Student: What surface of the target does this antibody Fv cover? The target comes from a plant-specific YABBY family transcription factor of Mesangiospermae.

Target: MIYCHNYNHVIPCLHCHPHSYIRMVQHLIERCLLLYMNRQQCVKALAKYASIRPCITITVWRELEKENKDFFEAYFQALSLQAFYGHI

Starting design: VH: QVQLVQSGAEVKKPGASVKVSCKASGYTFTDYAIEWVRQAPRQGLEWMGEIMLVLDLTRLNQKFKDRVTMTRDTSTSTVYMELSSLRSEDTAVYYCARPLFFGDPEYWGQGTLVTVSS VL: DIVMTQTPLSLSVTPGQPASISCRSSQSLDDPENFADLYWYLHKPGQPPQLLIYEISNRESGVPDRFSGSGSGTDFTLKISRVEAEDVGVYYCMQDSVTSNTFGGGTKVEIK

Predicted complex (target, then binder):
Amino acid sequence: MIYCHNYNHVIPCLHCHPHSYIRMVQHLIERCLLLYMNRQQCVKALAKYASIRPCITITVWRELEKENKDFFEAYFQALSLQAFYGHI
Amino acid sequence: QVQLVQSGAEVKKPGASVKVSCKASGYTFTDYAIEWVRQAPRQGLEWMGEIMLVLDLTRLNQKFKDRVTMTRDTSTSTVYMELSSLRSEDTAVYYCARPLFFGDPEYWGQGTLVTVSS
Amino acid sequence: DIVMTQTPLSLSVTPGQPASISCRSSQSLDDPENFADLYWYLHKPGQPPQLLIYEISNRESGVPDRFSGSGSGTDFTLKISRVEAEDVGVYYCMQDSVTSNTFGGGTKVEIK
């Protein structure tokens, strides 16, 4: 923890740069949404590629959902239709 | 149709570097990942790493972390894998692949033979 | 890294007979925090590897239904219900997780 800032982070660290870190997480989630990922897929992708703890991704996702209810309702309806027809 | 076309065979001396290219066509380049897998003579498959283009982030096999660099050129839809400080045990066929992604099938390049000999 | 151990190392099968290949992981692939998945590949000489099974039991597009995968935890199996001449090659399991991607050592399948 003491050396988080000094470990040459190319990506912002939550401890050292909380605002920039959360903004980064939000932008990465928005990229995942462009690819029609659900929350679990997004959590997996950010954990694998950005070393972002699942709890952080879930928290930022929930805040995005709270602030954009109509978008996410339509988004999940589209995902449900895609999953249904993909099984036909 | 999806194609991954790799650069030609290379012969290198120990201590040199090699840069293998993988040119993608037939799909939206930035929507998918590209991974690299190698096979040395009479050996199994070995995963080297991957680049997730939409996130512009990489995951690398720890074995190669200090010697491998993966980069991309979006203007030519090309991914590069560079392996430095070559050793004779790096002699292998190197493959790029577009991994399976949410129902979209996996595709492989044709392979690139890299031979490291004095 | 998660080590994947395959058995047997080679398998000689009479055409039309079933075959079974085992893959064991050094730690459980059921940990939800690790997001592990299990894949099976066939690698024929002179060709790139071919994905057969993803997420333990799902067949890739174009893969015949004589191939099936199963398992959980640390123990996974690929079965071929009726081996055909075109099935000859080396089969690999592979795990894909947050920490790493690792292949098994391979199982060579031949027709006797």
């Amino acid at each position: 923890m003491i050396y988080c800032h000094n470990y040459n982070h190319v990506i912002p660290c939550l401890h050292c740069h909380p605002h920039s870190y959360i903004r980064m997480v939000q932008h990465l989630i928005e990229r995942c949404l462009l690819l029609y990922m659900n929350r679990q897929q997004c959590v997996k992708a950010l954990a694998k590629y950005a070393s972002i703890r699942p709890c952080i991704t879930i928290t930022v996702w929930r805040e995005l959902e709270k602030e954009n209810k109509d978008f996410f309702e339509a988004y999940f309806q589209a995902l449900s239709l895609q999953a249904f027809y993909g099984h036909i | 149709q999806v194609q991954l076309v790799q650069s030609g065979a290379e012969v290198k001396k120990p201590g040199a570097s090699v840069k293998v290219s993988c040119k993608a066509s037939g799909y939206t380049f930035t929507d998918y990942a590209i991974e690299w897998v190698r096979q040395a003579p009479r050996q199994g498959l070995e995963w080297m790493g991957e680049i997730m283009l939409v996130l512009d982030l990489t995951r690398l096999n720890q074995k190669f972390k200090d010697r491998v660099t993966m980069t991309r050129d979006t203007s030519t839809s090309t991914v590069y894998m560079e392996l430095s400080s070559l050793r004779s045990e790096d002699t292998a066929v190197y493959y790029c692949a577009r991994p399976l992604f949410f129902g979209d099938p996996e595709y492989w390049g044709q392979g690139t033979l890299v031979t490291v000999s004095s | 890294d998660i080590v994947m151990t395959q058995t047997p190392l080679s398998l000689s099968v009479t055409p039309g007979q079933p075959a079974s290949i085992s893959c064991r992981s050094s730690q459980s692939l059921d940990d939800p925090e690790n997001f592990a998945d299990l894949y099976w590949y066939l690698h024929k000489p002179g060709q790139p590897p071919q994905l057969l099974i993803y997420e333990i039991s799902n067949r890739e597009s174009g893969v015949p239904d004589r191939f099936s995968g199963s398992g959980s935890g640390t123990d996974f199996t690929l079965k071929i219900s009726r081996v055909e001449a075109e099935d000859v090659g080396v089969y690999y399991c592979m795990q894909d997780s947050v920490t790493s991607n690792t292949f098994g050592g391979g199982t060579k399948v031949e027709i006797k």

Tutor: A mostly helical patch with hydrophobic side chains, including L28, L35, M37 and Y49, alongside positively charged R31, K44 and K48. All structures and outcomes here are computed predictions, not laboratory measurements. Binder residues carry a VH or VL label, target residues carry none, and numbering is sequential along each chain. Each design is compared with the template, the best one so far.

Student: What's the effect of VL V98M on binding?

Tutor: Negative, by prediction. The CDR-L3 valine rests against A47 and K48, whereas methionine cannot be placed with confidence. A long, unbranched side chain may fit this helix face less well.

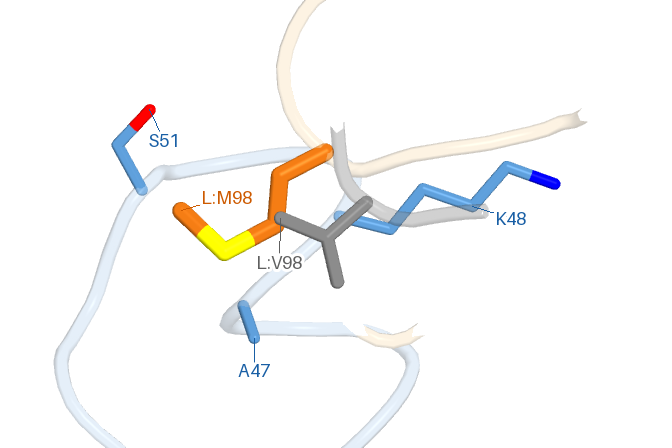
VL V98M near target A47, K48 and S51, with the old side chain gray, the new one orange and target residues blue. Only one of the repeated predictions is pictured each time, with dashes for its possible hydrogen bonds; only those that persist from model to model count as bonds in the text.

Student: Might VH L55F be expected to bind more poorly?

Tutor: No; it should bind better, and it becomes the template. Leucine at this CDR-H2 position touches L28 and Y49. Phenylalanine keeps both and also reaches R31, C32, A45 and L46, so its broad ring probably fills a largely hydrophobic pocket more completely.

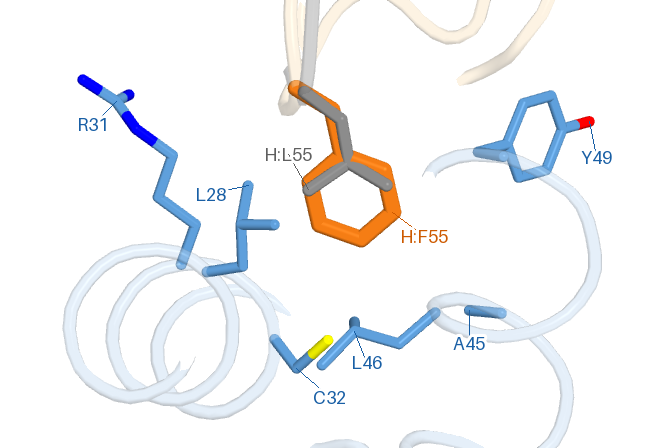
VH L55F among target L28, R31, C32, A45, L46 and Y49.

Student: Does VH F55Y weaken binding?

Tutor: Yes, predicted binding falls sharply, and tyrosine has no reliable placement. It adds only a hydroxyl, but burying that polar group near L28, C32 and L46 may crowd the pocket or leave it without a hydrogen-bond partner.

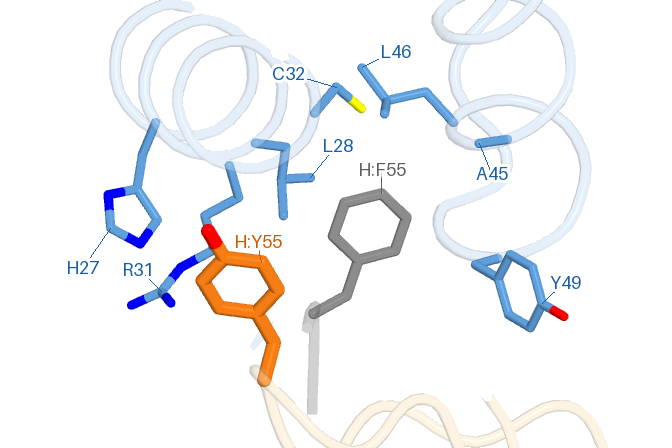
VH F55Y laid onto the template's pose, near target L28, C32, L46 and Y49.

Student: Explain what VH D31I does to binding.

Tutor: It is predicted to impair it. Aspartate and isoleucine both lie against L35 from CDR-H1, so the contacts don't explain the loss. Offering a target leucine a hydrophobic neighbor is no guarantee of a gain.

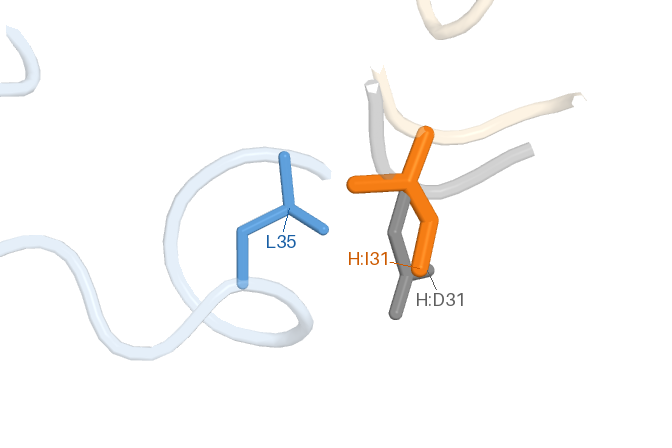
VH D31I beside target L35.

Student: How does VH M52S affect binding?

Tutor: Negatively, in the prediction. Serine still meets Y49 from CDR-H2, but VH F55 loses its contact with R31, and VH R59 its contact with Y49. Methionine's bulk may help hold its neighbors against the target.

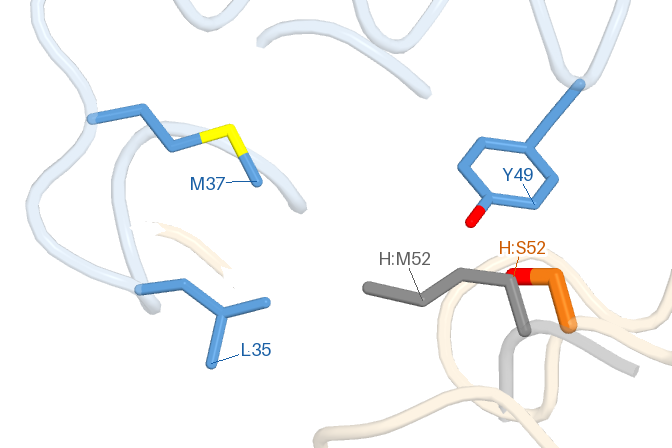
VH M52S with target L35, M37 and Y49.

Student: Should we expect poorer binding from VH V54I?

Tutor: No; better binding is expected, and this is the new template. Both CDR-H2 residues press against R31 and L35 and make a backbone hydrogen bond to R31. With the partners unchanged, snugger packing by the extra carbon is only a plausible guess.

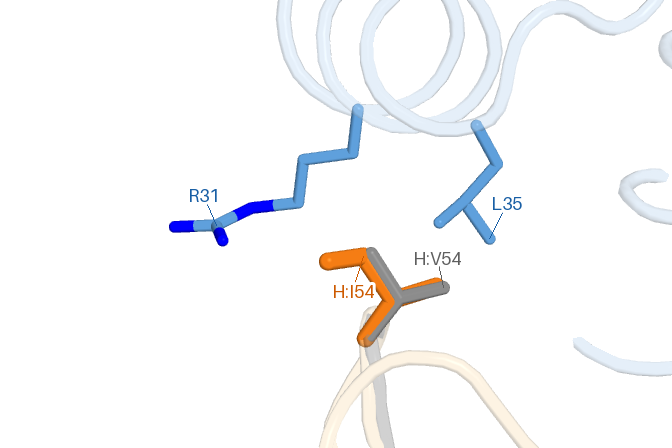
VH V54I beside target R31 and L35.

Student: Does VH I54E weaken binding?

Tutor: Yes, a large loss is predicted. Glutamate might seem a natural partner for R31, yet its position is uncertain. It probably sacrifices isoleucine's nonpolar packing against L35 and the arginine's hydrocarbon stem.

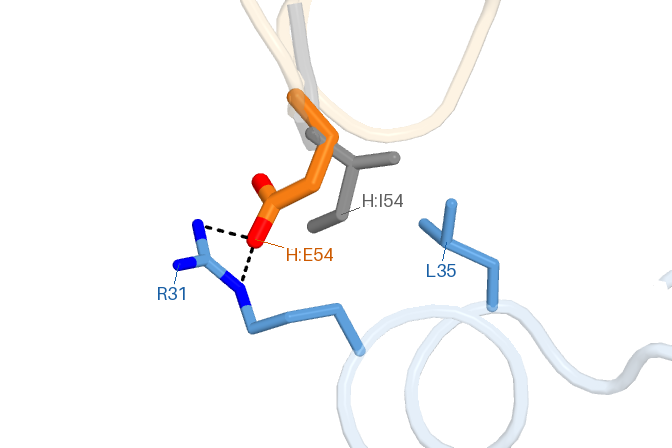
VH I54E beside target R31 and L35.

Student: Explain what VH F55V does.

Tutor: It severely impairs modelled binding, and no dependable pose emerges. Valine is probably too short to span the pocket from L28 and C32 to L46 and Y49, as the ring does.

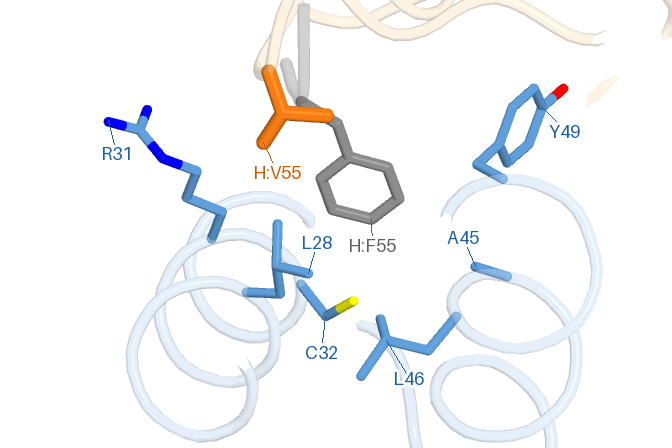
VH F55V laid onto the template's pose, near target L28, C32, L46 and Y49.

Student: What's the effect of VH F102K?

Tutor: Positive, by prediction, so the mutation joins the template. The CDR-H3 phenylalanine contacts M37, Q41 and I88. Lysine instead lies along Y36 and hydrogen-bonds to its backbone. This target loop may suit a flexible side chain that offers both packing and a hydrogen-bond donor.

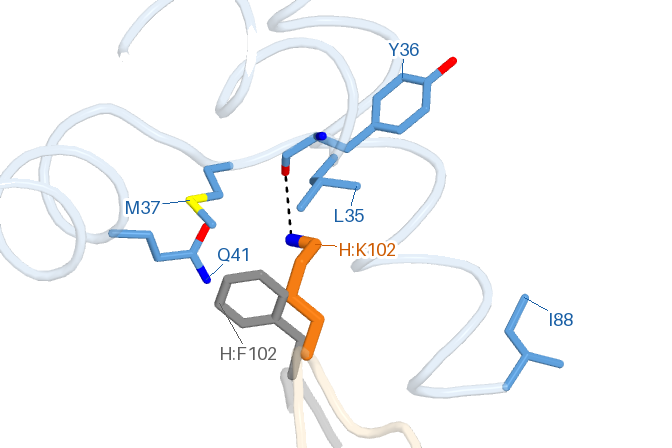
VH F102K with target Y36, M37, Q41 and I88.

Student: Might VH T58A bind more poorly?

Tutor: No; predicted binding is similar, and the template keeps threonine. Either residue only grazes Y49 from CDR-H2, so there seems little to lose.

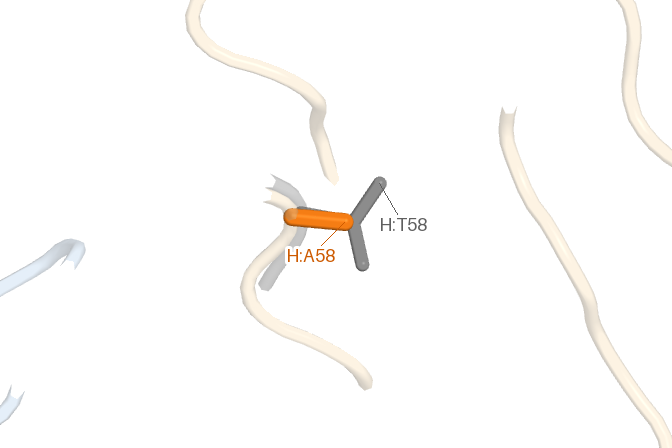
VH T58A, with no target residue close enough to draw.

Student: Does VH Y32H weaken binding?

Tutor: No, computed binding looks unaffected. Neither ring makes lasting contact with the target from this CDR-H1 position, and tyrosine stays.

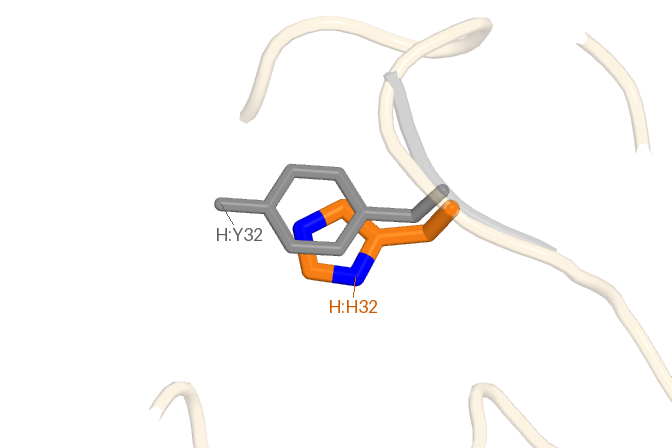
VH Y32H, with no target residue close enough to draw.

Student: What does VH F55E do to binding?

Tutor: It is expected to impair it greatly. Glutamate gains a salt bridge to R31 and a hydrogen bond to H27, and still touches L28. However, packing against C32, A45, L46 and Y49 disappears, and VH L57 loses A50. The polar gains apparently cannot pay for an emptied pocket.

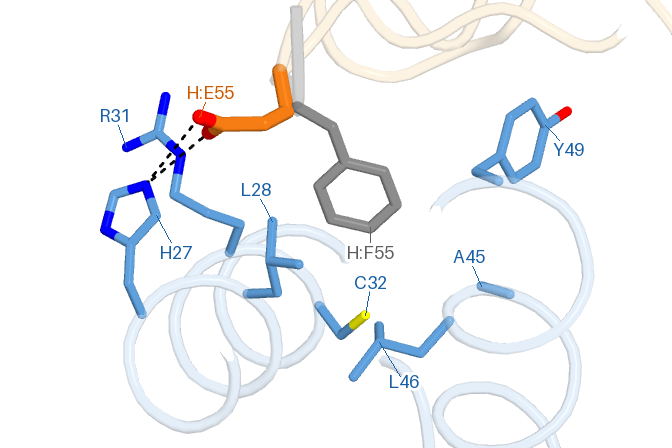
VH F55E with target H27, L28, R31, C32, L46 and Y49.

Student: What's the effect of VL D96Y?

Tutor: Negative, as modelled. The CDR-L3 aspartate forms a salt bridge with K48. Tyrosine trades that for a hydrogen bond to Y49, while VH R59 gains one to the K48 backbone. The charge pair seems worth more than these replacements.

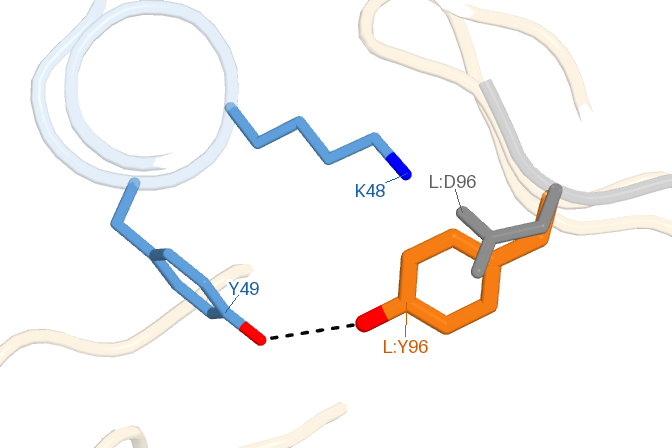
VL D96Y beside target K48 and Y49.

Student: Would you expect VH D31Y to bind more poorly?

Tutor: No; similar binding is expected, so aspartate stays. Tyrosine keeps the L35 contact, and VH K102 picks up a hydrogen bond to Q41 without evident benefit. The negative charge thus looks dispensable, and isoleucine's trouble here may lie in its shape.

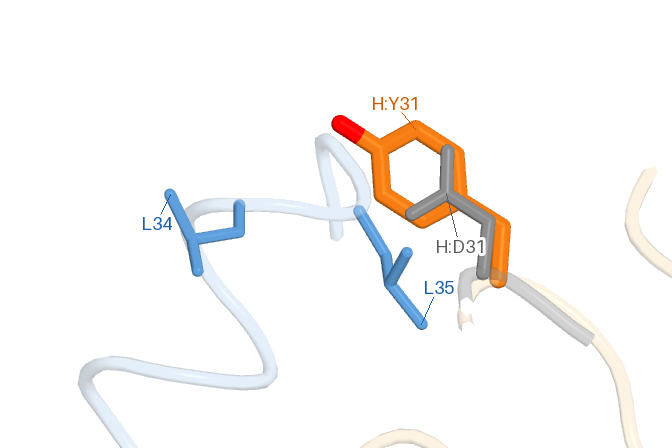
VH D31Y near target L34 and L35.

Student: Does VL V98L weaken binding?

Tutor: No, it looks unaffected in the prediction, and valine stays. Leucine covers A47 and K48 just as valine does. Given the methionine result, this spot may prefer branched aliphatic side chains.

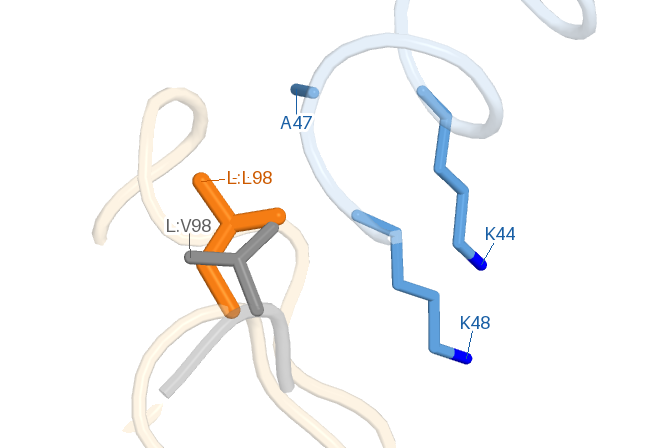
VL V98L near target K44, A47 and K48.

Student: Explain what VH R59K does.

Tutor: It leaves predicted binding about the same, and the template keeps arginine. That CDR-H2 residue leans on K48 and Y49, placing its positive charge near that of K48. Lysine merely brushes K48. Meanwhile VH L57 loses Y49, and VH K102 stops packing against Y36 but gains a hydrogen bond to the L35 backbone. Reduced repulsion and the new bond may offset the lost packing.

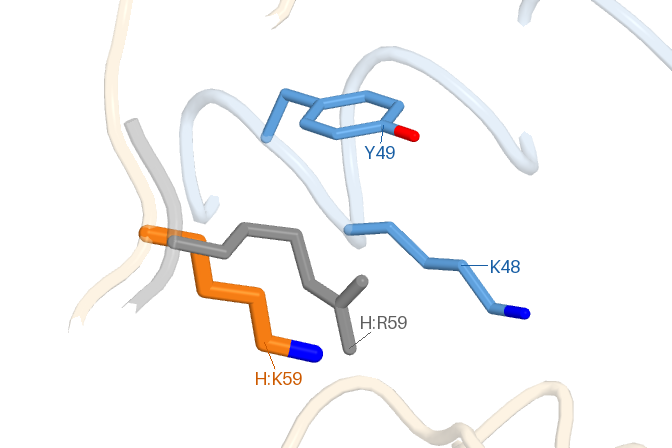
VH R59K beside target K48 and Y49.

Student: And the effect of VL D96E?

Tutor: Neutral, by prediction, so aspartate remains. Glutamate preserves the salt bridge to K48 and adds some packing against it. Set beside the tyrosine result, this suggests that charge matters more than exact length.

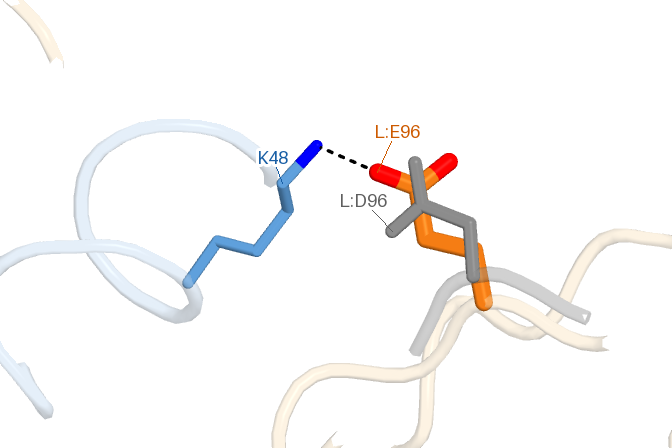
VL D96E beside target K48.

Student: Might VH L57F bind more poorly?

Tutor: Yes, far poorer binding is expected. Both side chains sit against Y49 and A50 from CDR-H2, so the contacts leave the drop unexplained. The larger, rigid ring may be hard to accommodate.

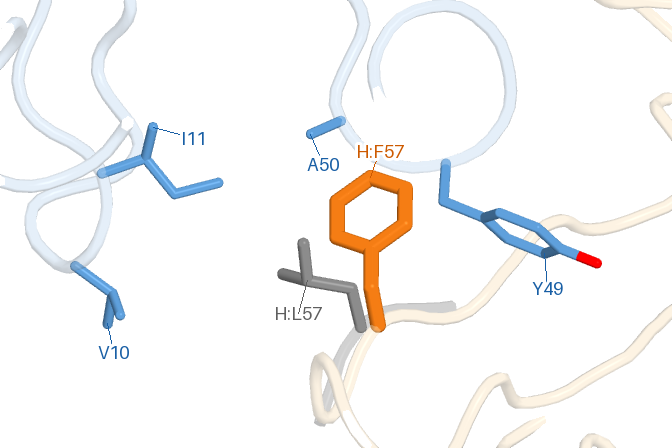
VH L57F with target V10, I11, Y49 and A50.

Student: Which design ranks best overall?

Tutor: The one carrying VH V54I/L55F/F102K. It is predicted to bind far better than the start, with moderate confidence in the modelled interface.

Final design: VH: QVQLVQSGAEVKKPGASVKVSCKASGYTFTDYAIEWVRQAPRQGLEWMGEIMLIFDLTRLNQKFKDRVTMTRDTSTSTVYMELSSLRSEDTAVYYCARPLFKGDPEYWGQGTLVTVSS VL: DIVMTQTPLSLSVTPGQPASISCRSSQSLDDPENFADLYWYLHKPGQPPQLLIYEISNRESGVPDRFSGSGSGTDFTLKISRVEAEDVGVYYCMQDSVTSNTFGGGTKVEIK

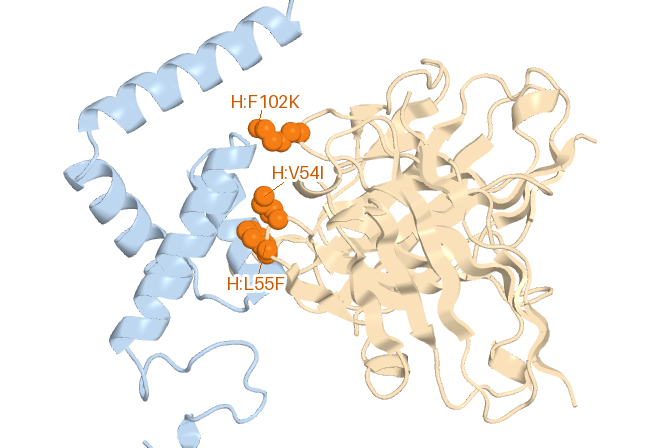
The final complex, target pale blue and binder pale orange, with the VH V54I/L55F/F102K side chains as orange spheres.

Student: So what does this target want from a binder?

Tutor: The predictions favor a closely fitted hydrophobic CDR-H2. That means phenylalanine at VH 55 in the pocket lined by L28, C32, L46 and Y49, isoleucine at VH 54 against R31 and L35, and methionine at VH 52 and leucine at VH 57 beside Y49. Around that core they favor lysine at VH 102 reaching the Y36 backbone, an acid at VL 96 paired with K48, and valine or leucine at VL 98.

Other modelled contacts are untested by mutation: VH E50 hydrogen-bonds to Y49, VH F101 covers L35 and M37, VL F35 rests on V43, K44, A47 and P54, and VL D37 pairs with K44. VH 32, 58 and 59 tolerate the substitutions tried.

The predictions argue against glutamate at VH 54 or 55, even with R31 nearby, and against shrinking VH F55 or giving it a hydroxyl. They also disfavor serine at VH 52, phenylalanine at VH 57, isoleucine at VH 31, methionine at VL 98 and giving up the salt bridge to K48.